The target is a YbgC/FadM family acyl-CoA thioesterase from the Terrabacteria group.

Target sequence: MYTYTHHRKVAYHETDKMGITHHANYVKFLEEARVGYLESIGLPFQLFESRGVTSPVVGIQIEYHHPSTFGDELLIAVVVTKYTGVRYEVAYEITQASDGAQVAVASSKHCFLAESKVVSLKKACPDLHETFSRRIAEA

Starting antibody Fv, numbered sequentially along each chain: VH: QVQLVESGGGVVQPGRSLRLSCAASGFTFSLHRMHWIRQSPGKGLEWVAIIYWVPDIKYYADSVKGRFTISRDNSKNTLYLQMNSLRAEDTAVYYCAKSWWNNFISSSFMDVWGQGTTVTVSS VL: DIQMTQSPSTLSTSVGDRVTITCRASQSVYDDLAWYQQKPGKAPKLLIYKAKNLESGVPSRFSGSGSGTEFTLTISSLQPDDFATYYCQQDYKRPTFGQGTKLEIK

Folding the sequences together gives this model.
Amino acid sequence: MYTYTHHRKVAYHETDKMGITHHANYVKFLEEARVGYLESIGLPFQLFESRGVTSPVVGIQIEYHHPSTFGDELLIAVVVTKYTGVRYEVAYEITQASDGAQVAVASSKHCFLAESKVVSLKKACPDLHETFSRRIAEA
Amino acid sequence: QVQLVESGGGVVQPGRSLRLSCAASGFTFSLHRMHWIRQSPGKGLEWVAIIYWVPDIKYYADSVKGRFTISRDNSKNTLYLQMNSLRAEDTAVYYCAKSWWNNFISSSFMDVWGQGTTVTVSS
Amino acid sequence: DIQMTQSPSTLSTSVGDRVTITCRASQSVYDDLAWYQQKPGKAPKLLIYKAKNLESGVPSRFSGSGSGTEFTLTISSLQPDDFATYYCQQDYKRPTFGQGTKLEIK
């Protein structure tokens, strides 16, 4: 399985009044990491959009284990765990770069839309489907 | 059945190098954190190193940092420990261990251990 | 690194006894604690993960409790197979083990 690691620092404005990263901001961090993953396999969002295809989030699950704060460097490990051509699922692990402390684990589910309808990527964009299928299986 | 089999132990002189291998089977190797743990004769367990399911994330015990390198080859389901500049205090049984991961319970607890390979560093 | 301290270091007991082993962390590890059993000449075996959850196949006479800095492994009625050395381990950060508790026949 192809894996990808996204690096990012917690910004001051991403923390709440108590000085820890607000739980809602982790959803945005997952998006950054997923965007990076797709770029790393040659399928940036701009390429899908140029074909009239979007890929919205259908669901997200996050479990928070330990806090992070301003200035922490987070590592977000990403893997696609399922791909059918119509839907795909992503798993994430967020850790502190300094010591490996687990911050959160998450998963997300996605579909493909064209003209506001759910589509098969195999039918809508066969070349993108081939790339997606091949690259996510690479060791 | 999940199995981990260590190899590459032996007797070496101080300052020399040795490479340990751990062959994994019975699980999806590429999705698991892997550890090396050692136990000196008659002593307790000492964690040595971890490599995450993303191989660029690695951590070492201070006693081995700069001398030991953990690595993995997911295509061969194999974990490695390259041990350089060996010292007498590195003498131990070396275990490999896996931890488990799933979408909602991710852990570095070592649920399966190998039987160990013995490294002896002596003049 | 987080120091893990077990007590007692050695415990002499009899079959049928209730046994309690404690583990203290130098800082909070939340519930990120495991217990292992090791018999002579064998690799350690996971008993308890996340402080209180039994690993599959572990007898129900074993239980774990605690959070933060203080944790306990309990064996409700000691069996002959339970004489071994027990280790706690935190995985909140880089893993560290306690020094072990050897459980011996009285």

All structures and binding effects here are computed estimates that only experiments could confirm.

## Mutant 1

Q: What does heavy Pro55Gly + light Tyr92Asn + light Arg94Tyr do to the starting design, our first reference?

A: It is predicted to weaken binding greatly, and its placement on the target is uncertain. In the reference, light Tyr92 (CDR-L3) rests against target His66 and Ala101, and light Arg94 makes a backbone hydrogen bond with target Asp99. Losing the ring may matter, as may a more flexible CDR-H2 with glycine.

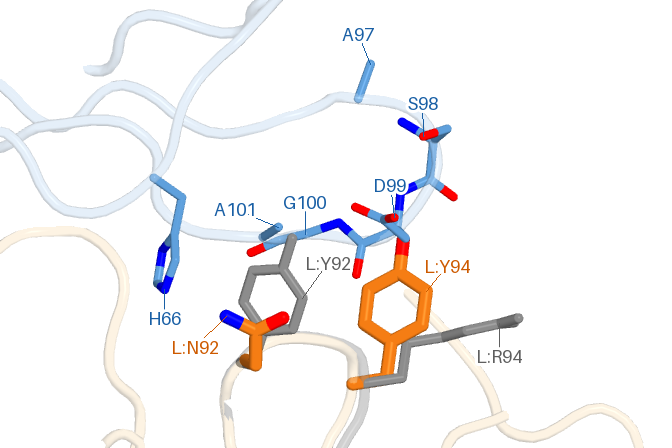
Light Tyr92Asn + Arg94Tyr laid onto the reference pose near target His66, Asp99 and Ala101, with old side chains gray, new ones orange and target residues blue. In every panel, a dashed line is a polar contact in that particular model; the description keeps to bonds found in a majority of the models.

## Mutant 2

Q: How does heavy Ile57Leu + heavy Tyr59Ile + light Tyr92Lys compare?

A: It ranks far lower, with no reliable pose. In the reference's CDR-H2, heavy Ile57 lies against target Leu75, while heavy Tyr59 hydrogen-bonds to the backbone of target Gln96 and Ala97 and covers Asp99 and Gly100. Isoleucine has no hydroxyl for such bonds, though the light-chain ring disappears too.

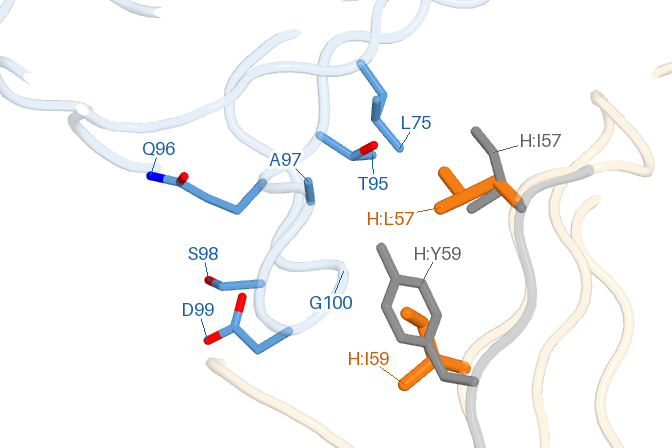
Heavy Tyr59Ile + Ile57Leu near target Leu75 and residues Thr95 to Gly100.

## Mutant 3

Q: What happens with heavy Phe104Leu + light Tyr30Asp?

A: Computed binding goes down. Heavy Phe104 (CDR-H3) lay against target Gln61, whereas leucine only grazes Glu63 and Val105. Light Tyr30 (CDR-L1) leaned on target His66, which aspartate scarcely reaches. Both smaller side chains seem to sacrifice useful surface.

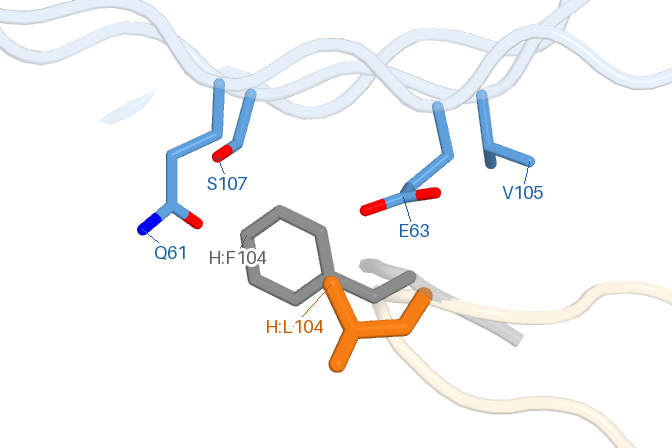
Heavy Phe104Leu near target Gln61, Glu63 and Val105.

## Mutant 4

Q: And heavy Val54Ala + heavy Ile105Leu?

A: This is expected to be a stronger binder and becomes the reference. Heavy Val54 (CDR-H2) sat against target Thr3 and Ala77, while alanine only brushes them and Thr5. In CDR-H3, heavy position 105 trades a faint contact with target Glu63 for one with Val105. These contacts do not explain the gain.

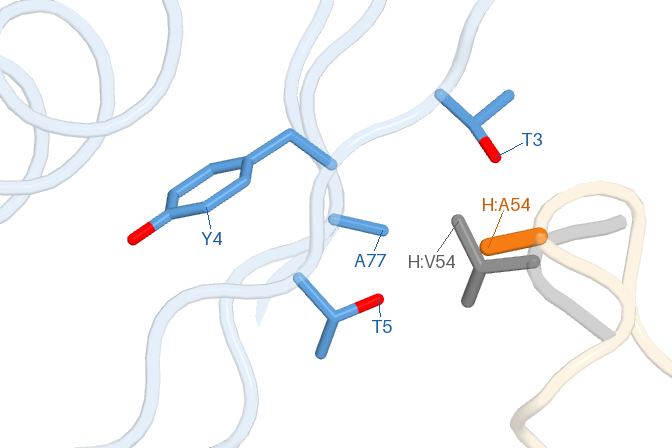
Heavy Val54Ala near target Thr3, Thr5 and Ala77.

## Mutant 5

Q: Where does heavy Arg33Lys + heavy Asn103Lys + light Arg94Lys rank?

A: It ranks higher, so all three mutations carry forward. Heavy Lys33 (CDR-H1) keeps the salt bridge to target Glu93. Heavy Lys103 grazes target Gln61 and Val105 to Ser107, where asparagine had no lasting contact. Light Lys94 restores the backbone bond to target Asp99, which had faded in the reference, and light Tyr92 gains one to target Gln102. Better seating of CDR-L3 may contribute.

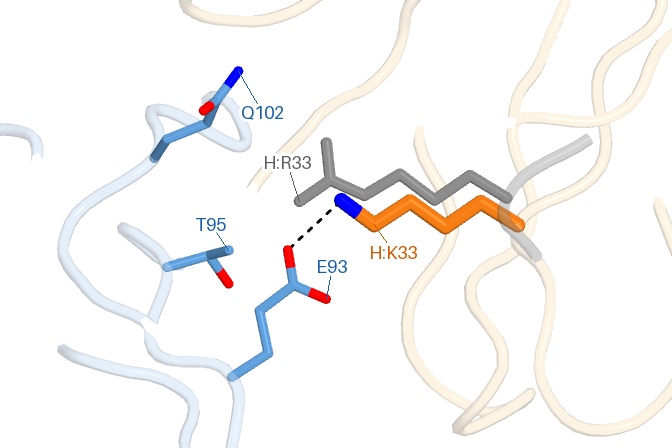
Heavy Arg33Lys near target Glu93, Thr95 and Gln102.

## Mutant 6

Q: What follows from heavy Ala54Tyr + heavy Ser108Asn + light Lys93Asp?

A: Computed binding drops sharply, and no pose can be trusted. Tyrosine may be too large for heavy position 54, beside target Thr3 and Ala77. Light Lys93 formed a salt bridge with target Asp99, which aspartate would probably repel. Heavy Ser108 had only brushed target Gln102.

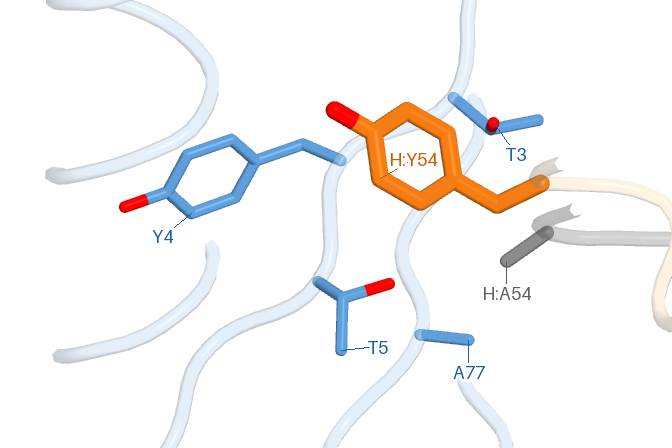
Heavy Ala54Tyr laid onto the reference pose near target Thr3, Thr5 and Ala77.

## Mutant 7

Q: How does heavy Tyr59Glu + heavy Phe104Trp fare?

A: A much weaker binder is expected, again without a dependable pose. Glutamate replaces the ring covering target Ala97, Asp99 and Gly100 with a negative charge, probably unwelcome near Asp99. Tryptophan may also fit poorly against target Gln61.

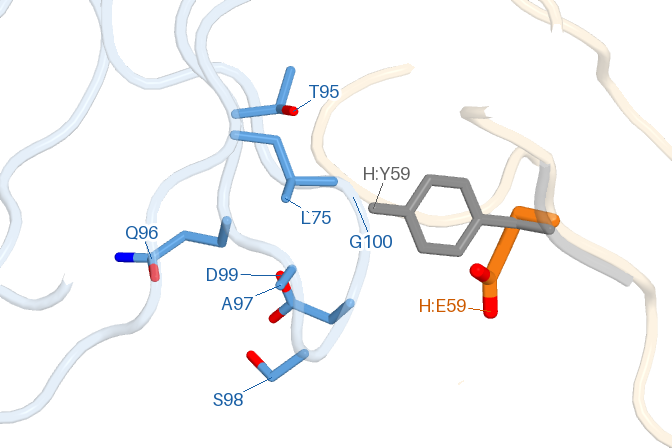
Heavy Tyr59Glu near target Gln96, Ala97, Asp99 and Gly100.

## Mutant 8

Q: What about heavy Ser108Lys + light Asp31Glu?

A: The pair is predicted to strengthen binding and becomes the reference. Where serine hardly reached target Gln102, heavy Lys108 (CDR-H3) hydrogen-bonds to the backbone of target Gly100. Heavy Phe104 gains a backbone bond to target His65, although light Tyr92 loses its bond to Gln102. Light position 31 has no stable contact either way, so lysine's reach is the likelier, though unproven, explanation.

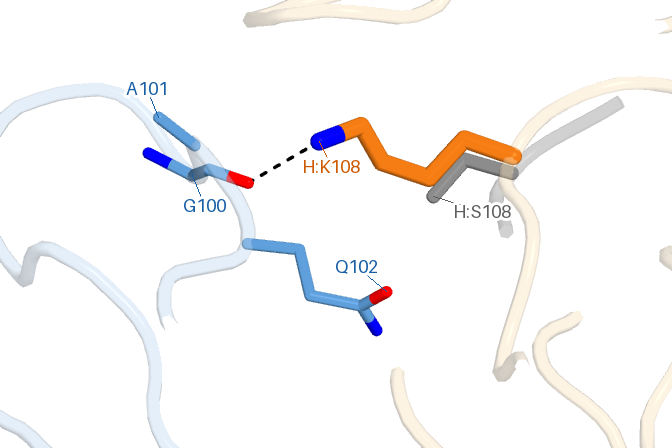
Heavy Ser108Lys near target Gly100, Ala101 and Gln102.

## Mutant 9

Q: What does light Tyr92Arg + light Lys93Leu do?

A: It is predicted to weaken binding. Light Arg92 still meets target His66 and bonds to the His65 backbone, but leaves Ala101. Light Leu93 lies against target Asp99 and Ala101 yet cannot form a salt bridge. Light Tyr30 also loses target His66, and heavy Phe104 its bond to His65. The new contacts apparently fail to cover these losses.

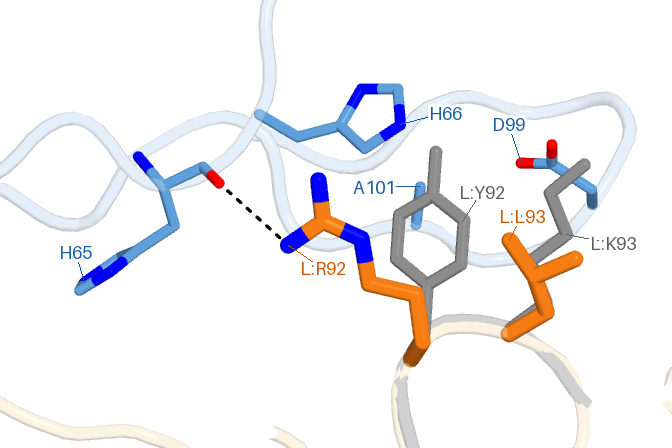
Light Tyr92Arg + Lys93Leu near target His65, His66, Asp99 and Ala101.

## Mutant 10

Q: How does heavy Leu31Thr + heavy Ile57Val compare?

A: Computed binding is essentially unchanged, and the reference stays. Heavy Leu31 (CDR-H1) only grazed target Met1, so threonine has little to lose. Valine, branched and nonpolar like isoleucine, keeps the contacts with target Thr5 and Leu75. Hydrogen bonds gained and lost elsewhere may roughly cancel.

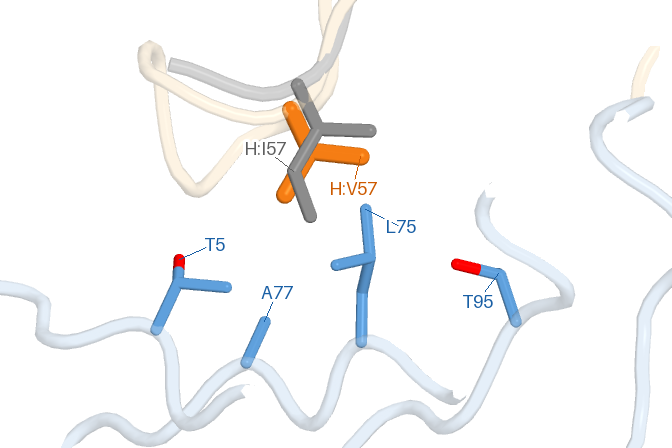
Heavy Ile57Val near target Thr5 and Leu75.

## Mutant 11

Q: What happens with heavy Tyr52Gln + light Tyr92Trp?

A: This mutant ranks far lower. Heavy Tyr52 (CDR-H2) lay across target Glu93 and Thr95 and bonded to the Gly100 backbone; glutamine loses that bond and keeps only glancing contact. Light Trp92 meets target His65 and His66 but leaves Ala101, and heavy Tyr59 loses target Ala97. The weakened hold on this target loop is a plausible cause.

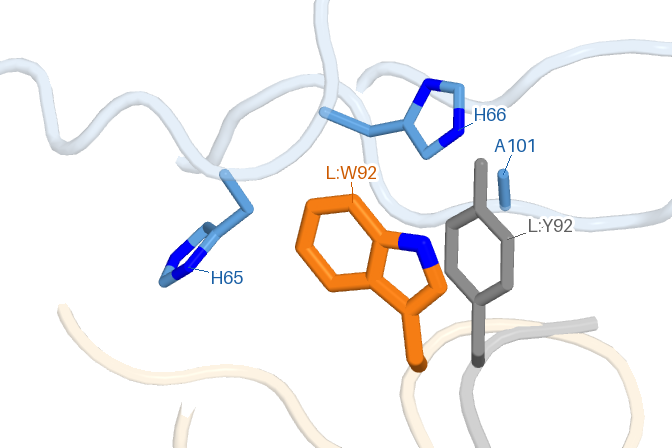
Light Tyr92Trp near target His65, His66 and Ala101.

## Mutant 12

Q: And heavy Lys33Tyr + heavy Phe104Tyr?

A: The expectation is a weaker binder. Heavy Tyr33 touches and hydrogen-bonds to target Glu93, but the salt bridge is gone, as is heavy Tyr52's contact with that glutamate. Heavy Tyr104 preserves phenylalanine's contacts with target Gln61 and His65, which makes the lost charge the stronger suspect.

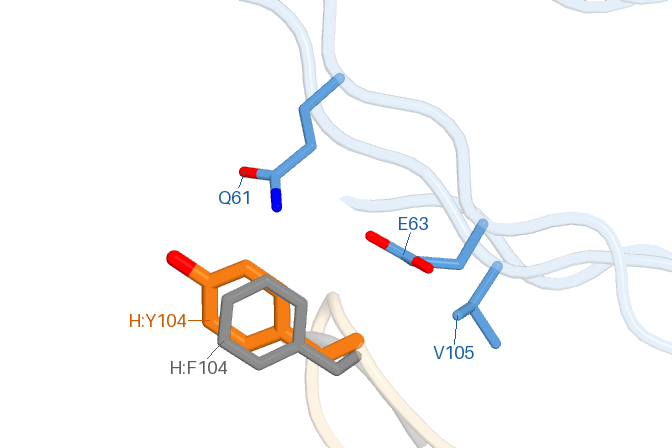
Heavy Phe104Tyr near target Gln61, Glu63 and Val105.

## Mutant 13

Q: Where does heavy Lys108Tyr + light Lys94Arg rank?

A: It ranks about level, so the reference stands. Heavy Tyr108 retains the bond to the target Gly100 backbone and leans on Gly100 and Gln102, suggesting that a long hydrogen-bond donor matters more here than charge. Light Arg94 keeps the backbone bond to target Asp99. Offsetting the added contact, perhaps, heavy Tyr52 loses its bond to target Gly100.

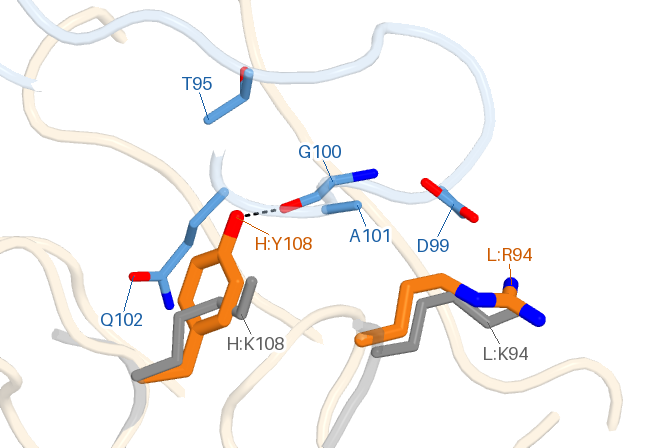
Heavy Lys108Tyr + light Lys94Arg near target Asp99, Gly100 and Gln102.

## Mutant 14

Q: What does heavy Pro55Leu + heavy Tyr59Met do?

A: Computed binding falls. Heavy position 55 only skims target Thr3 with either side chain. Heavy Met59 keeps contact with target Gly100 but loses Asp99 and the backbone bonds to Gln96 and Ala97, while heavy Tyr52 loses its Gly100 bond. Nonpolar bulk seems a poor substitute for tyrosine's ring and hydroxyl.

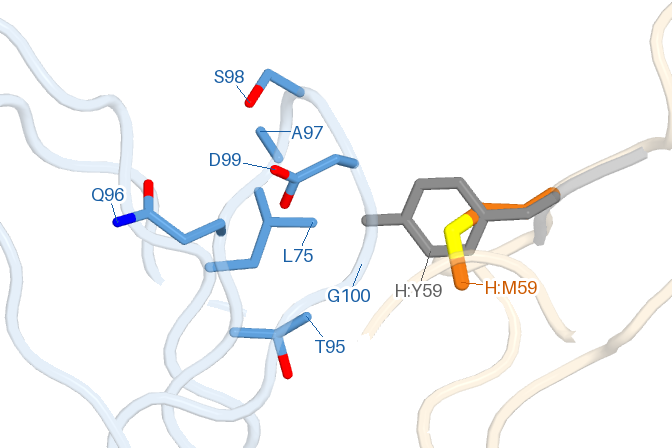
Heavy Tyr59Met near target Gln96, Ala97, Asp99 and Gly100.

## What the target wants

The best design is mutant 8, which has a confidently modelled interface and ranks far above the start. It carries heavy Arg33Lys + Val54Ala + Asn103Lys + Ile105Leu + Ser108Lys and light Asp31Glu + Arg94Lys.

Final sequence: VH: QVQLVESGGGVVQPGRSLRLSCAASGFTFSLHKMHWIRQSPGKGLEWVAIIYWAPDIKYYADSVKGRFTISRDNSKNTLYLQMNSLRAEDTAVYYCAKSWWNKFLSSKFMDVWGQGTTVTVSS VL: DIQMTQSPSTLSTSVGDRVTITCRASQSVYEDLAWYQQKPGKAPKLLIYKAKNLESGVPSRFSGSGSGTEFTLTISSLQPDDFATYYCQQDYKKPTFGQGTKLEIK

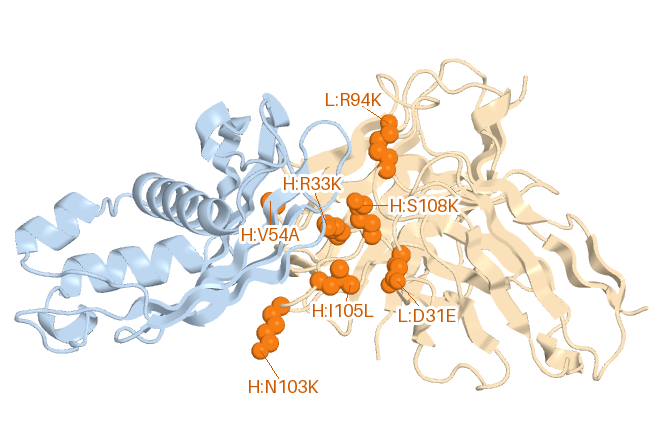
The final complex, with the target pale blue, the binder pale orange and side chains that differ from the start as orange spheres.

No mutation was tested alone, so these preferences are inferences. Around the target's Gln96 to Gln102 stretch, the predictions favor hydrogen bonds to the backbone: tyrosines at heavy 52 and 59, and a long donor such as lysine or tyrosine at heavy 108. They also favor positive charges at heavy 33 and light 93, facing target Glu93 and Asp99.

Aromatic rings appear to suit the remaining surface: light Tyr30 and Tyr92 at target His66, and heavy Phe104 at target Gln61. Heavy Trp53, never varied, spans target Thr3, Ala77 to Val79 and Glu93. Beside it, the predictions favor a small residue at heavy 54 and isoleucine or valine at heavy 57.

They disfavor acids near target Asp99, a large ring at heavy 54 and the loss of either salt bridge. Every mutant replacing heavy Tyr52, heavy Tyr59, heavy Phe104 or light Tyr92 ranks lower, even when the replacement is another aromatic.